Q: The target is a bacterial HicB-like antitoxin domain-containing protein, with this sequence: MSKLQYPFNISVLPPEEGGGYLIEFPDLPGCISDGETIDEAIANGKDALFCWIETSKQYGDEVPQPRSINNASCNAQ

The starting binder is a nanobody, numbered sequentially along its chain: QVQLVETGGGLVQAGGSLRLSCAASGRTFISYNMAWFRQAPGTEREFVALIYLSGNTYYADSVKGRFVISRDNDKNMAYLQMNSLKSEDTAIYYCGAIRIGTRPSGRSPGAIDYWGQGTQVTVSS

This is the structural model for those sequences.
Amino acid sequence: MSKLQYPFNISVLPPEEGGGYLIEFPDLPGCISDGETIDEAIANGKDALFCWIETSKQYGDEVPQPRSINNASCNAQ
Amino acid sequence: QVQLVETGGGLVQAGGSLRLSCAASGRTFISYNMAWFRQAPGTEREFVALIYLSGNTYYADSVKGRFVISRDNDKNMAYLQMNSLKSEDTAIYYCGAIRIGTRPSGRSPGAIDYWGQGTQVTVSS
Repeated sequence: MSKLQYPFNISVLPPEEGGGYLIEFPDLPGCISDGETIDEAIANGKDALFCWIETSKQYGDEVPQPRSINNASCNAQ
Repeated sequence: QVQLVETGGGLVQAGGSLRLSCAASGRTFISYNMAWFRQAPGTEREFVALIYLSGNTYYADSVKGRFVISRDNDKNMAYLQMNSLKSEDTAIYYCGAIRIGTRPSGRSPGAIDYWGQGTQVTVSS
């Protein structure tokens, strides 16, 4: 298995919110970040993902699994 | 809660350099992106520099090439190295923290979750 990947959405932030690009992770409620370029938003998003997961573990919460390319182990639906 | 305390301000001649420090306490420092803002008399707080946990940085056009933001996660410190100082850099400088993963990091004062108390920088000729 290569690595755990959480799908993400990229959208443009309006000027009143500082401009740039928003990244958000649908499987992790409230996990968002941003960047000046799309590549920077993705890099900053990885930090947001890490912080979100570490916080979840500190509170003893179960970390949601990402939508997986590997369907063999999935109980989706 | 995080508490931020700025140090390193003072009086410096134009063309000189100054290094500001921002000490963070209370909560885990690696949970925040860090920024510097400044406010001159009679003006609104204006964005100076931003550093993400990733190391990506962003600077206001007025300071690009002269100022360098950095962070030391082991010491819970953010820094602003200010070189080639000009009289228009005179201001109170504020350290700001933005909680990672809960909101986009903006370049406006409204995006900052926690502020320091500020440190005065005065550039004279």

A: All structures and effects here come from comparing computed models of the interface, not from measurements.

Q: What does L to G at binder position 53, in CDR2, do?

A: L53 rests against the target's D47. The mutation is computed to be unfavorable, so the parent sequence stays. The variant has no reliable placement, but glycine probably gives up that packing and loosens the loop.

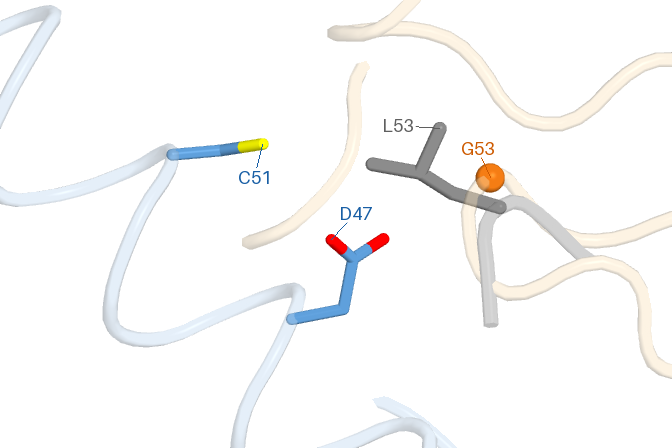
L to G at position 53 near target D47 and C51, with the old side chain gray, the new residue orange and target residues blue. Here and below, any dashes link polar atoms that lie close in one sampled model; some don't hold up in repeat predictions, and the text doesn't count them.

Q: What about L to P at position 53, with P to R at 104 and G to A at 106 in CDR3?

A: L53 touches target D47, P104 lies against target L22 and D34, and G106 has no steady partner. Predicted binding is reduced, and the mutations are dropped. The new contacts are uncertain; adding one proline and removing another may reshape both loops.

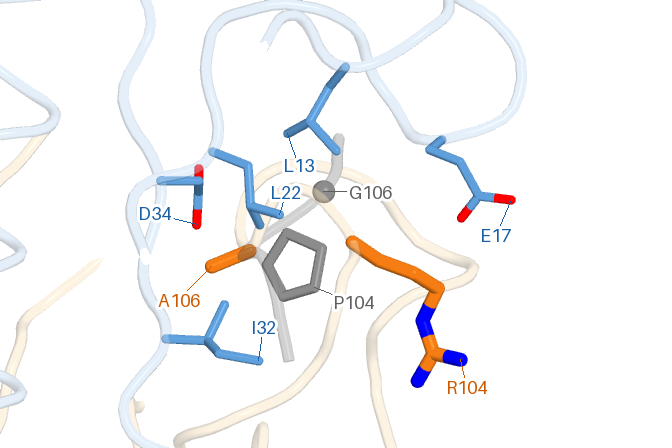
P to R at position 104 and G to A at 106, with target L13, E17, L22, I32 and D34.

Q: And N to Y at position 56, in CDR2?

A: N56 touches E40 and hydrogen-bonds to N44, both on a target helix. Predicted affinity increases, and Y56 joins the parent sequence. The tyrosine lies against target E40 and A43, so covering more of the helix seems to outweigh the lost hydrogen bond.

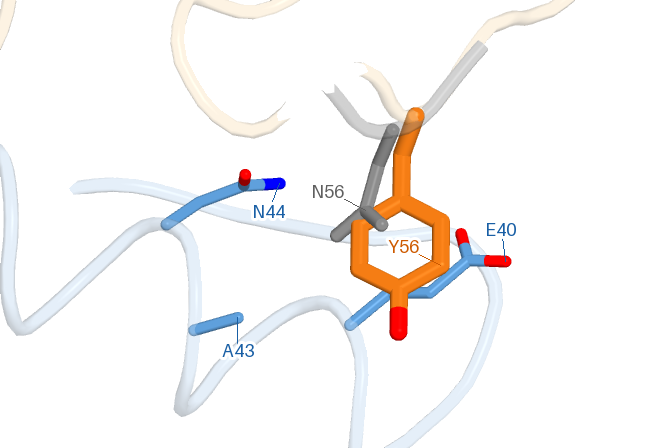
N to Y at position 56, with target E40, A43 and N44.

Q: How do Y to H at position 52, P to V at 104 and R to M at 107 fare together?

A: In CDR2, Y52 hydrogen-bonds to target D34 and contacts N44. P104 now touches target I32 and D34, while R107 forms a salt bridge with target E36 and bonds to the G18 backbone. Predicted affinity decreases sharply, and the parent sequence stands. No dependable structure emerges, though a smaller ring and a lost positive charge may both suit this acidic patch poorly.

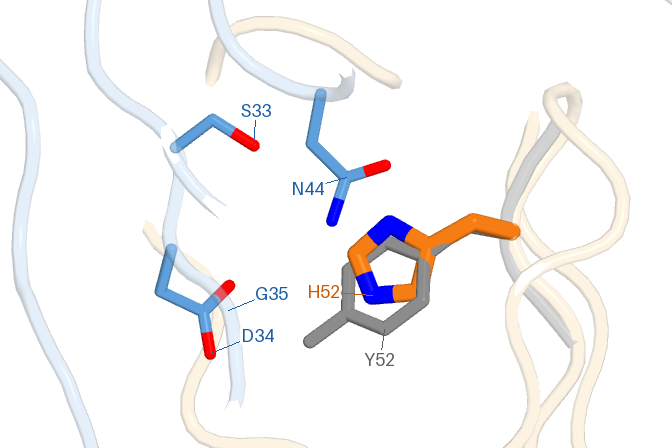
Y to H at position 52, overlaid on the earlier pose, with target S33, D34, G35 and N44.

Q: What happens with Y to W at position 52, Y to R at 58 and I to V at 100?

A: Y52 engages target D34 and N44, Y58 in CDR2 leans on target E36, and I100 in CDR3 meets target D47, A48 and C51. This step outperforms in silico, and all three mutations carry forward.

Binder W52 keeps the tyrosine's contacts, adding packing against target G35 and a hydrogen bond to the D34 backbone. R58 forms salt bridges with target D34 and E36, while R107 loses its own to E36. V100 touches only target A48 and C51. The broader ring and complementary charge plausibly help, but their effects cannot be separated.

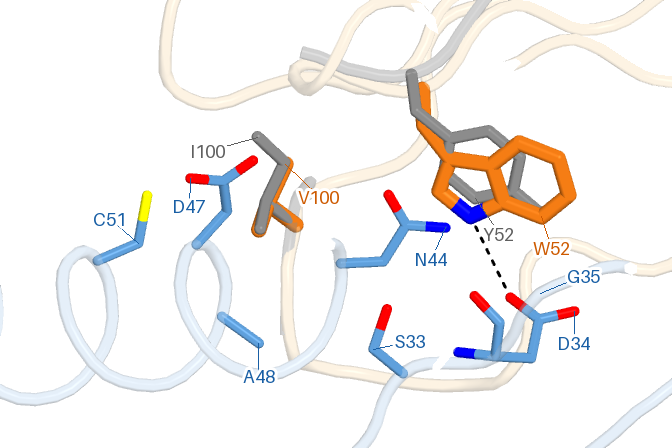
Y to W at position 52 and I to V at 100, with target D34, G35, N44, D47, A48 and C51.

Q: What about G to F at position 101, in CDR3?

A: G101 makes a backbone-to-backbone hydrogen bond with I32 on a target strand. Predicted binding is improved, and F101 is kept. The bond survives, and the ring settles against A48, C51, W52 and T55 of the target helix, probably covering a largely nonpolar surface that glycine leaves bare. Elsewhere, R58 trades its salt bridge with target D34 for a bond to the G18 backbone, and V100 loses touch with target A48.

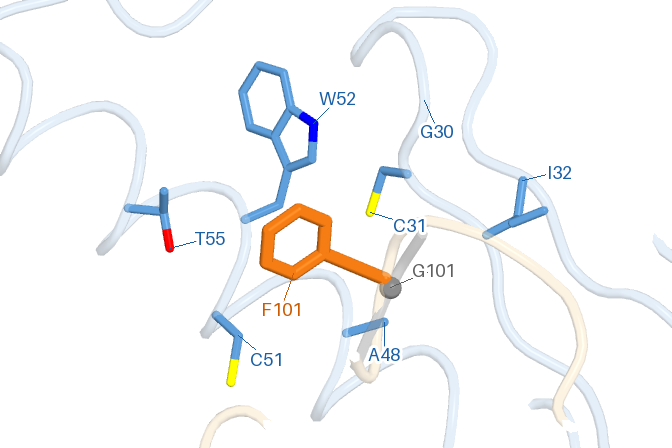
G to F at position 101, with target I32, A48, C51, W52 and T55.

Q: Suppose a step combines Y to N at position 56, R to Y at 58 and P to I at 104?

A: Y56 covers target E40 and A43, R58 holds target E36 and G18, and P104 sits against target L13, L22 and D34. The combination is computed to be strongly unfavorable and is discarded. Its geometry is unresolved, but restoring the starting residues at 56 and 58 presumably costs helix packing and a salt bridge.

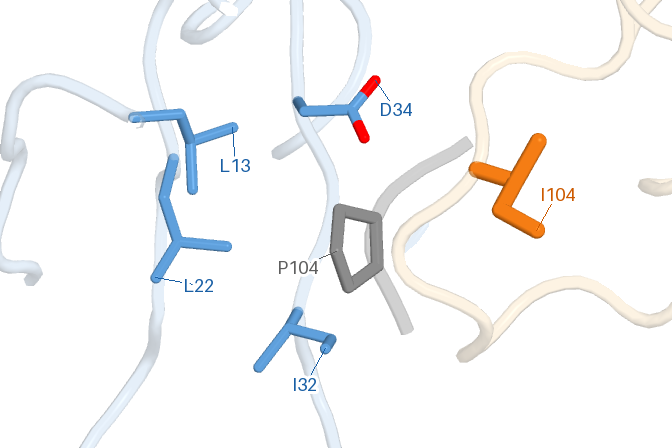
P to I at position 104, with target L13, L22, I32 and D34.

Q: And I to V at position 30, F to V at 101 and R to M at 103?

A: I30 in CDR1 grazes target C51, F101 lies on the nonpolar helix patch, and R103 in CDR3 just reaches target I32. Predicted binding is greatly reduced, so none is retained. The model cannot place this variant with confidence. Valine may be too small to replace the ring, although the other mutations could contribute.

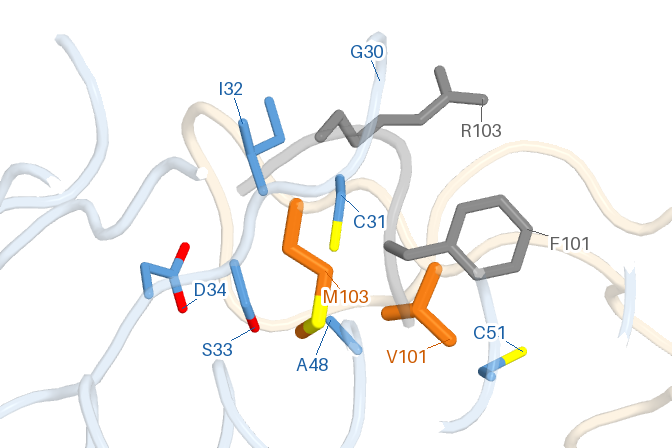
F to V at position 101 and R to M at 103, with target C31, I32, D34, A48 and C51.

Q: What does S to D at position 31, in CDR1, do?

A: S31 only brushes target C51. Predicted binding is essentially unchanged, and the parent sequence keeps serine. Aspartate makes fuller contact with C51 but gains no charged partner, which may explain the lack of benefit.

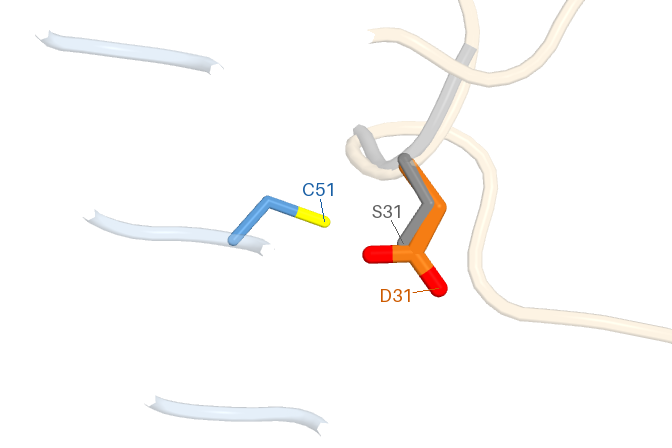
S to D at position 31, with target C51.

Q: How about T to H at position 102, P to I at 104 and R to H at 107, all in CDR3?

A: T102 skims target G30 and I32, P104 contacts target L13, L22 and D34, and R107 bonds to the target's G18 backbone. The step is computed to be favorable, and all three enter the parent sequence.

The new residues touch little: H102 skims the same pair, I104 grazes target E17, and H107 rests on target G18. However, R103 gains packing with target L13 and a bond to the E17 backbone, and F101 reaches target C31. Hydrogen bonds from R58 to target G18 and from S105 to target D34 disappear. The benefit may come from the loop resettling as a whole.

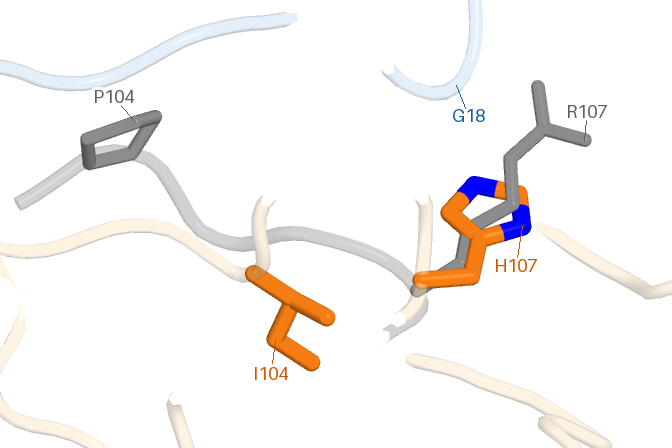
P to I at position 104 and R to H at 107 near target G18, with the old binder overlaid on the new pose.

Q: What follows from L to Q at position 53, S to L at 54 and S to D at 105?

A: L53 contacts target D47, while S54 and S105 hydrogen-bond to target N44 and E17, respectively. The variant underperforms badly in silico and is set aside. With no trustworthy pose, the reasons are conjecture: leucine lacks serine's hydroxyl, and aspartate could repel E17.

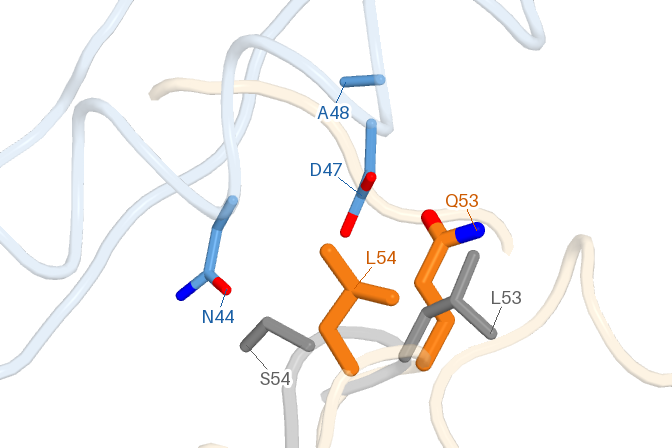
S to L at position 54 and L to Q at 53, overlaid on the earlier pose, with target N44, D47 and A48.

Q: And V to I at position 100 alone?

A: V100 sits against target C51. Predicted affinity decreases steeply, so valine stays. No clear binding mode is available to explain this. Isoleucine fits in the starting design, so its extra carbon may become a problem only in the altered surroundings, which now include F101.

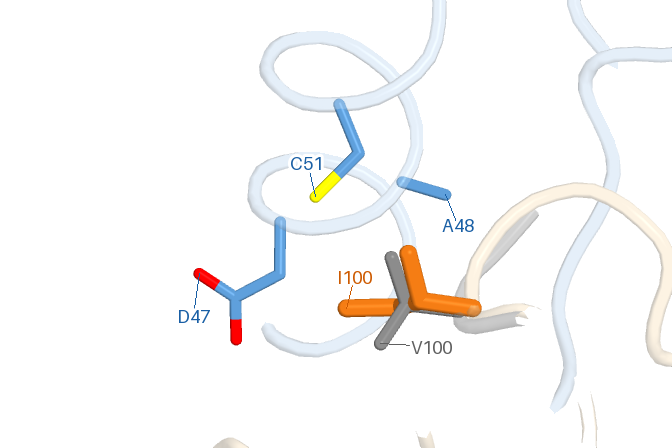
V to I at position 100, with target D47, A48 and C51.

Q: What about H to T at position 107?

A: H107 lies against target G18. Predicted binding is reduced, and histidine remains. Threonine finds no lasting contact, and R103 stops packing against target D34. The larger histidine may help hold CDR3 against the target's loop.

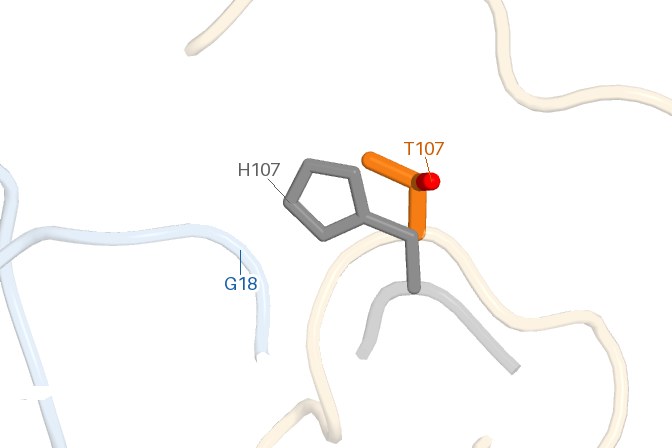
H to T at position 107, with target G18.

Q: How do Y to N at position 56, R to Y at 58 and F to L at 101 fare?

A: Y56 covers target E40 and A43. R58 now pairs with target D34 and E36 and bonds to the G19 backbone, while F101 contacts target C31, A48, C51 and W52 and bonds to I32. The step is computed to be highly unfavorable and is not adopted. Its contacts cannot be assigned, but it likely weakens packing and charge pairing at once.

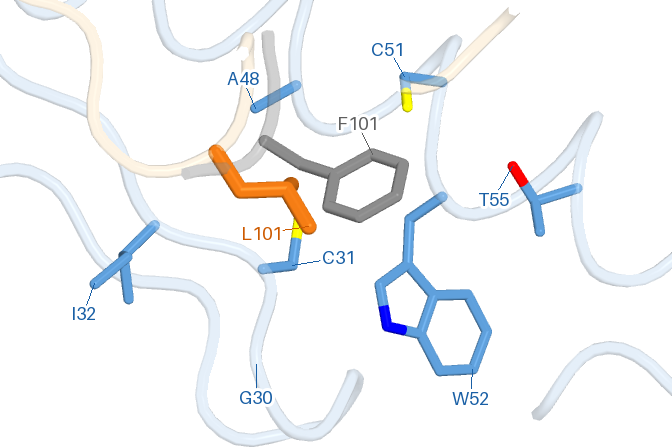
F to L at position 101, with target C31, I32, A48, C51 and W52.

Q: And W to F at position 52, I to V at 104 and G to P at 106?

A: Binder W52 hydrogen-bonds to target D34 and packs against D34, G35 and N44. I104 grazes target E17, and G106 bonds to it backbone to backbone. Predicted binding is much reduced, leaving the parent sequence in place.

F52 retains only target N44, V104 brushes target D34, and P106 rests on target G18. Phenylalanine lacks the ring NH of tryptophan, and proline has no backbone NH, so missing hydrogen bonds are a plausible cause.

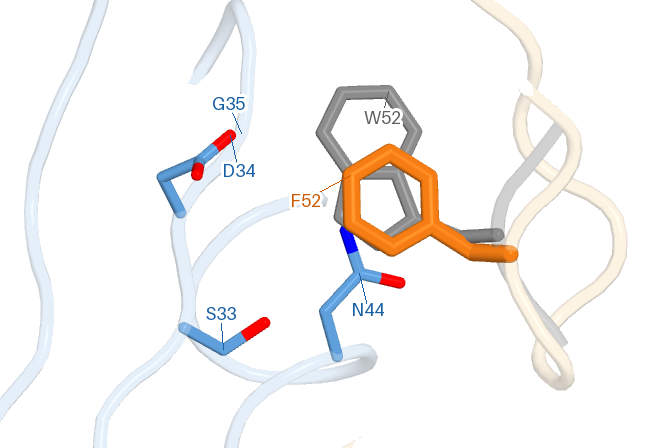
W to F at position 52, with target S33, D34, G35 and N44.

Q: What about L to H at position 53, S to K at 54 and F to L at 101?

A: L53 meets target D47, S54 bonds to target N44, and F101 covers the patch around target C51. This variant underperforms by a wide margin in silico and is dropped. Its position on the target is uncertain. Lysine may crowd the serine's site and leucine may cover less than the ring, but no mutation is isolated.

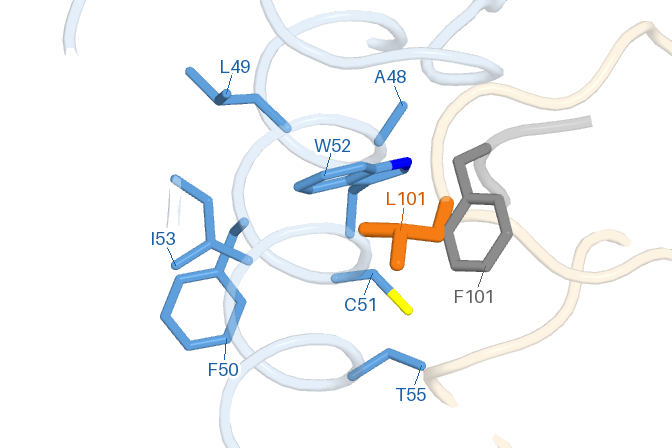
F to L at position 101, overlaid on the earlier pose, with target A48, C51, W52 and T55.

Q: Which design comes out best, and what does this target want from a binder?

A: The best carries W52, Y56, R58, V100, F101, H102, I104 and H107. Its modelled interface is confident, and predicted binding is greatly improved over the start: QVQLVETGGGLVQAGGSLRLSCAASGRTFISYNMAWFRQAPGTEREFVALIWLSGYTRYADSVKGRFVISRDNDKNMAYLQMNSLKSEDTAIYYCGAIRVFHRISGHSPGAIDYWGQGTQVTVSS

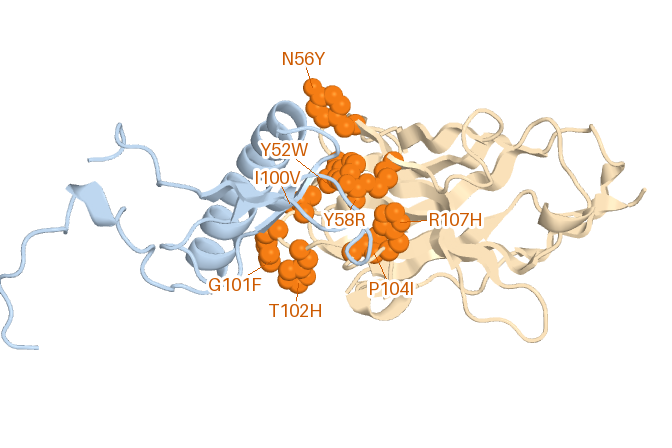
The final complex, with the target pale blue, the binder pale orange and side chains that differ from the start as orange spheres.

The predictions favor aromatic side chains against the target helix: Y56 over target E40 and A43, and F101 over target A48, C51 and W52, with compact V100 beside it. Single mutations support each of these, as well as leucine over glycine at 53 and histidine over threonine at 107.

On the less direct evidence of combined mutations, they favor hydrogen-bond donors and positive charge facing the target's acidic strand and loop. Binder W52 and R58 engage target D34 to E36, binder R103, S105 and G106 hold target E17, and small, polar S54 meets target N44 on the helix.

They disfavor enlarging position 100 in this setting, along with combinations that shrink the rings at 52, 56 or 101, remove the charge at 58, add bulk at 54, or put aspartate at 105 or proline at 106.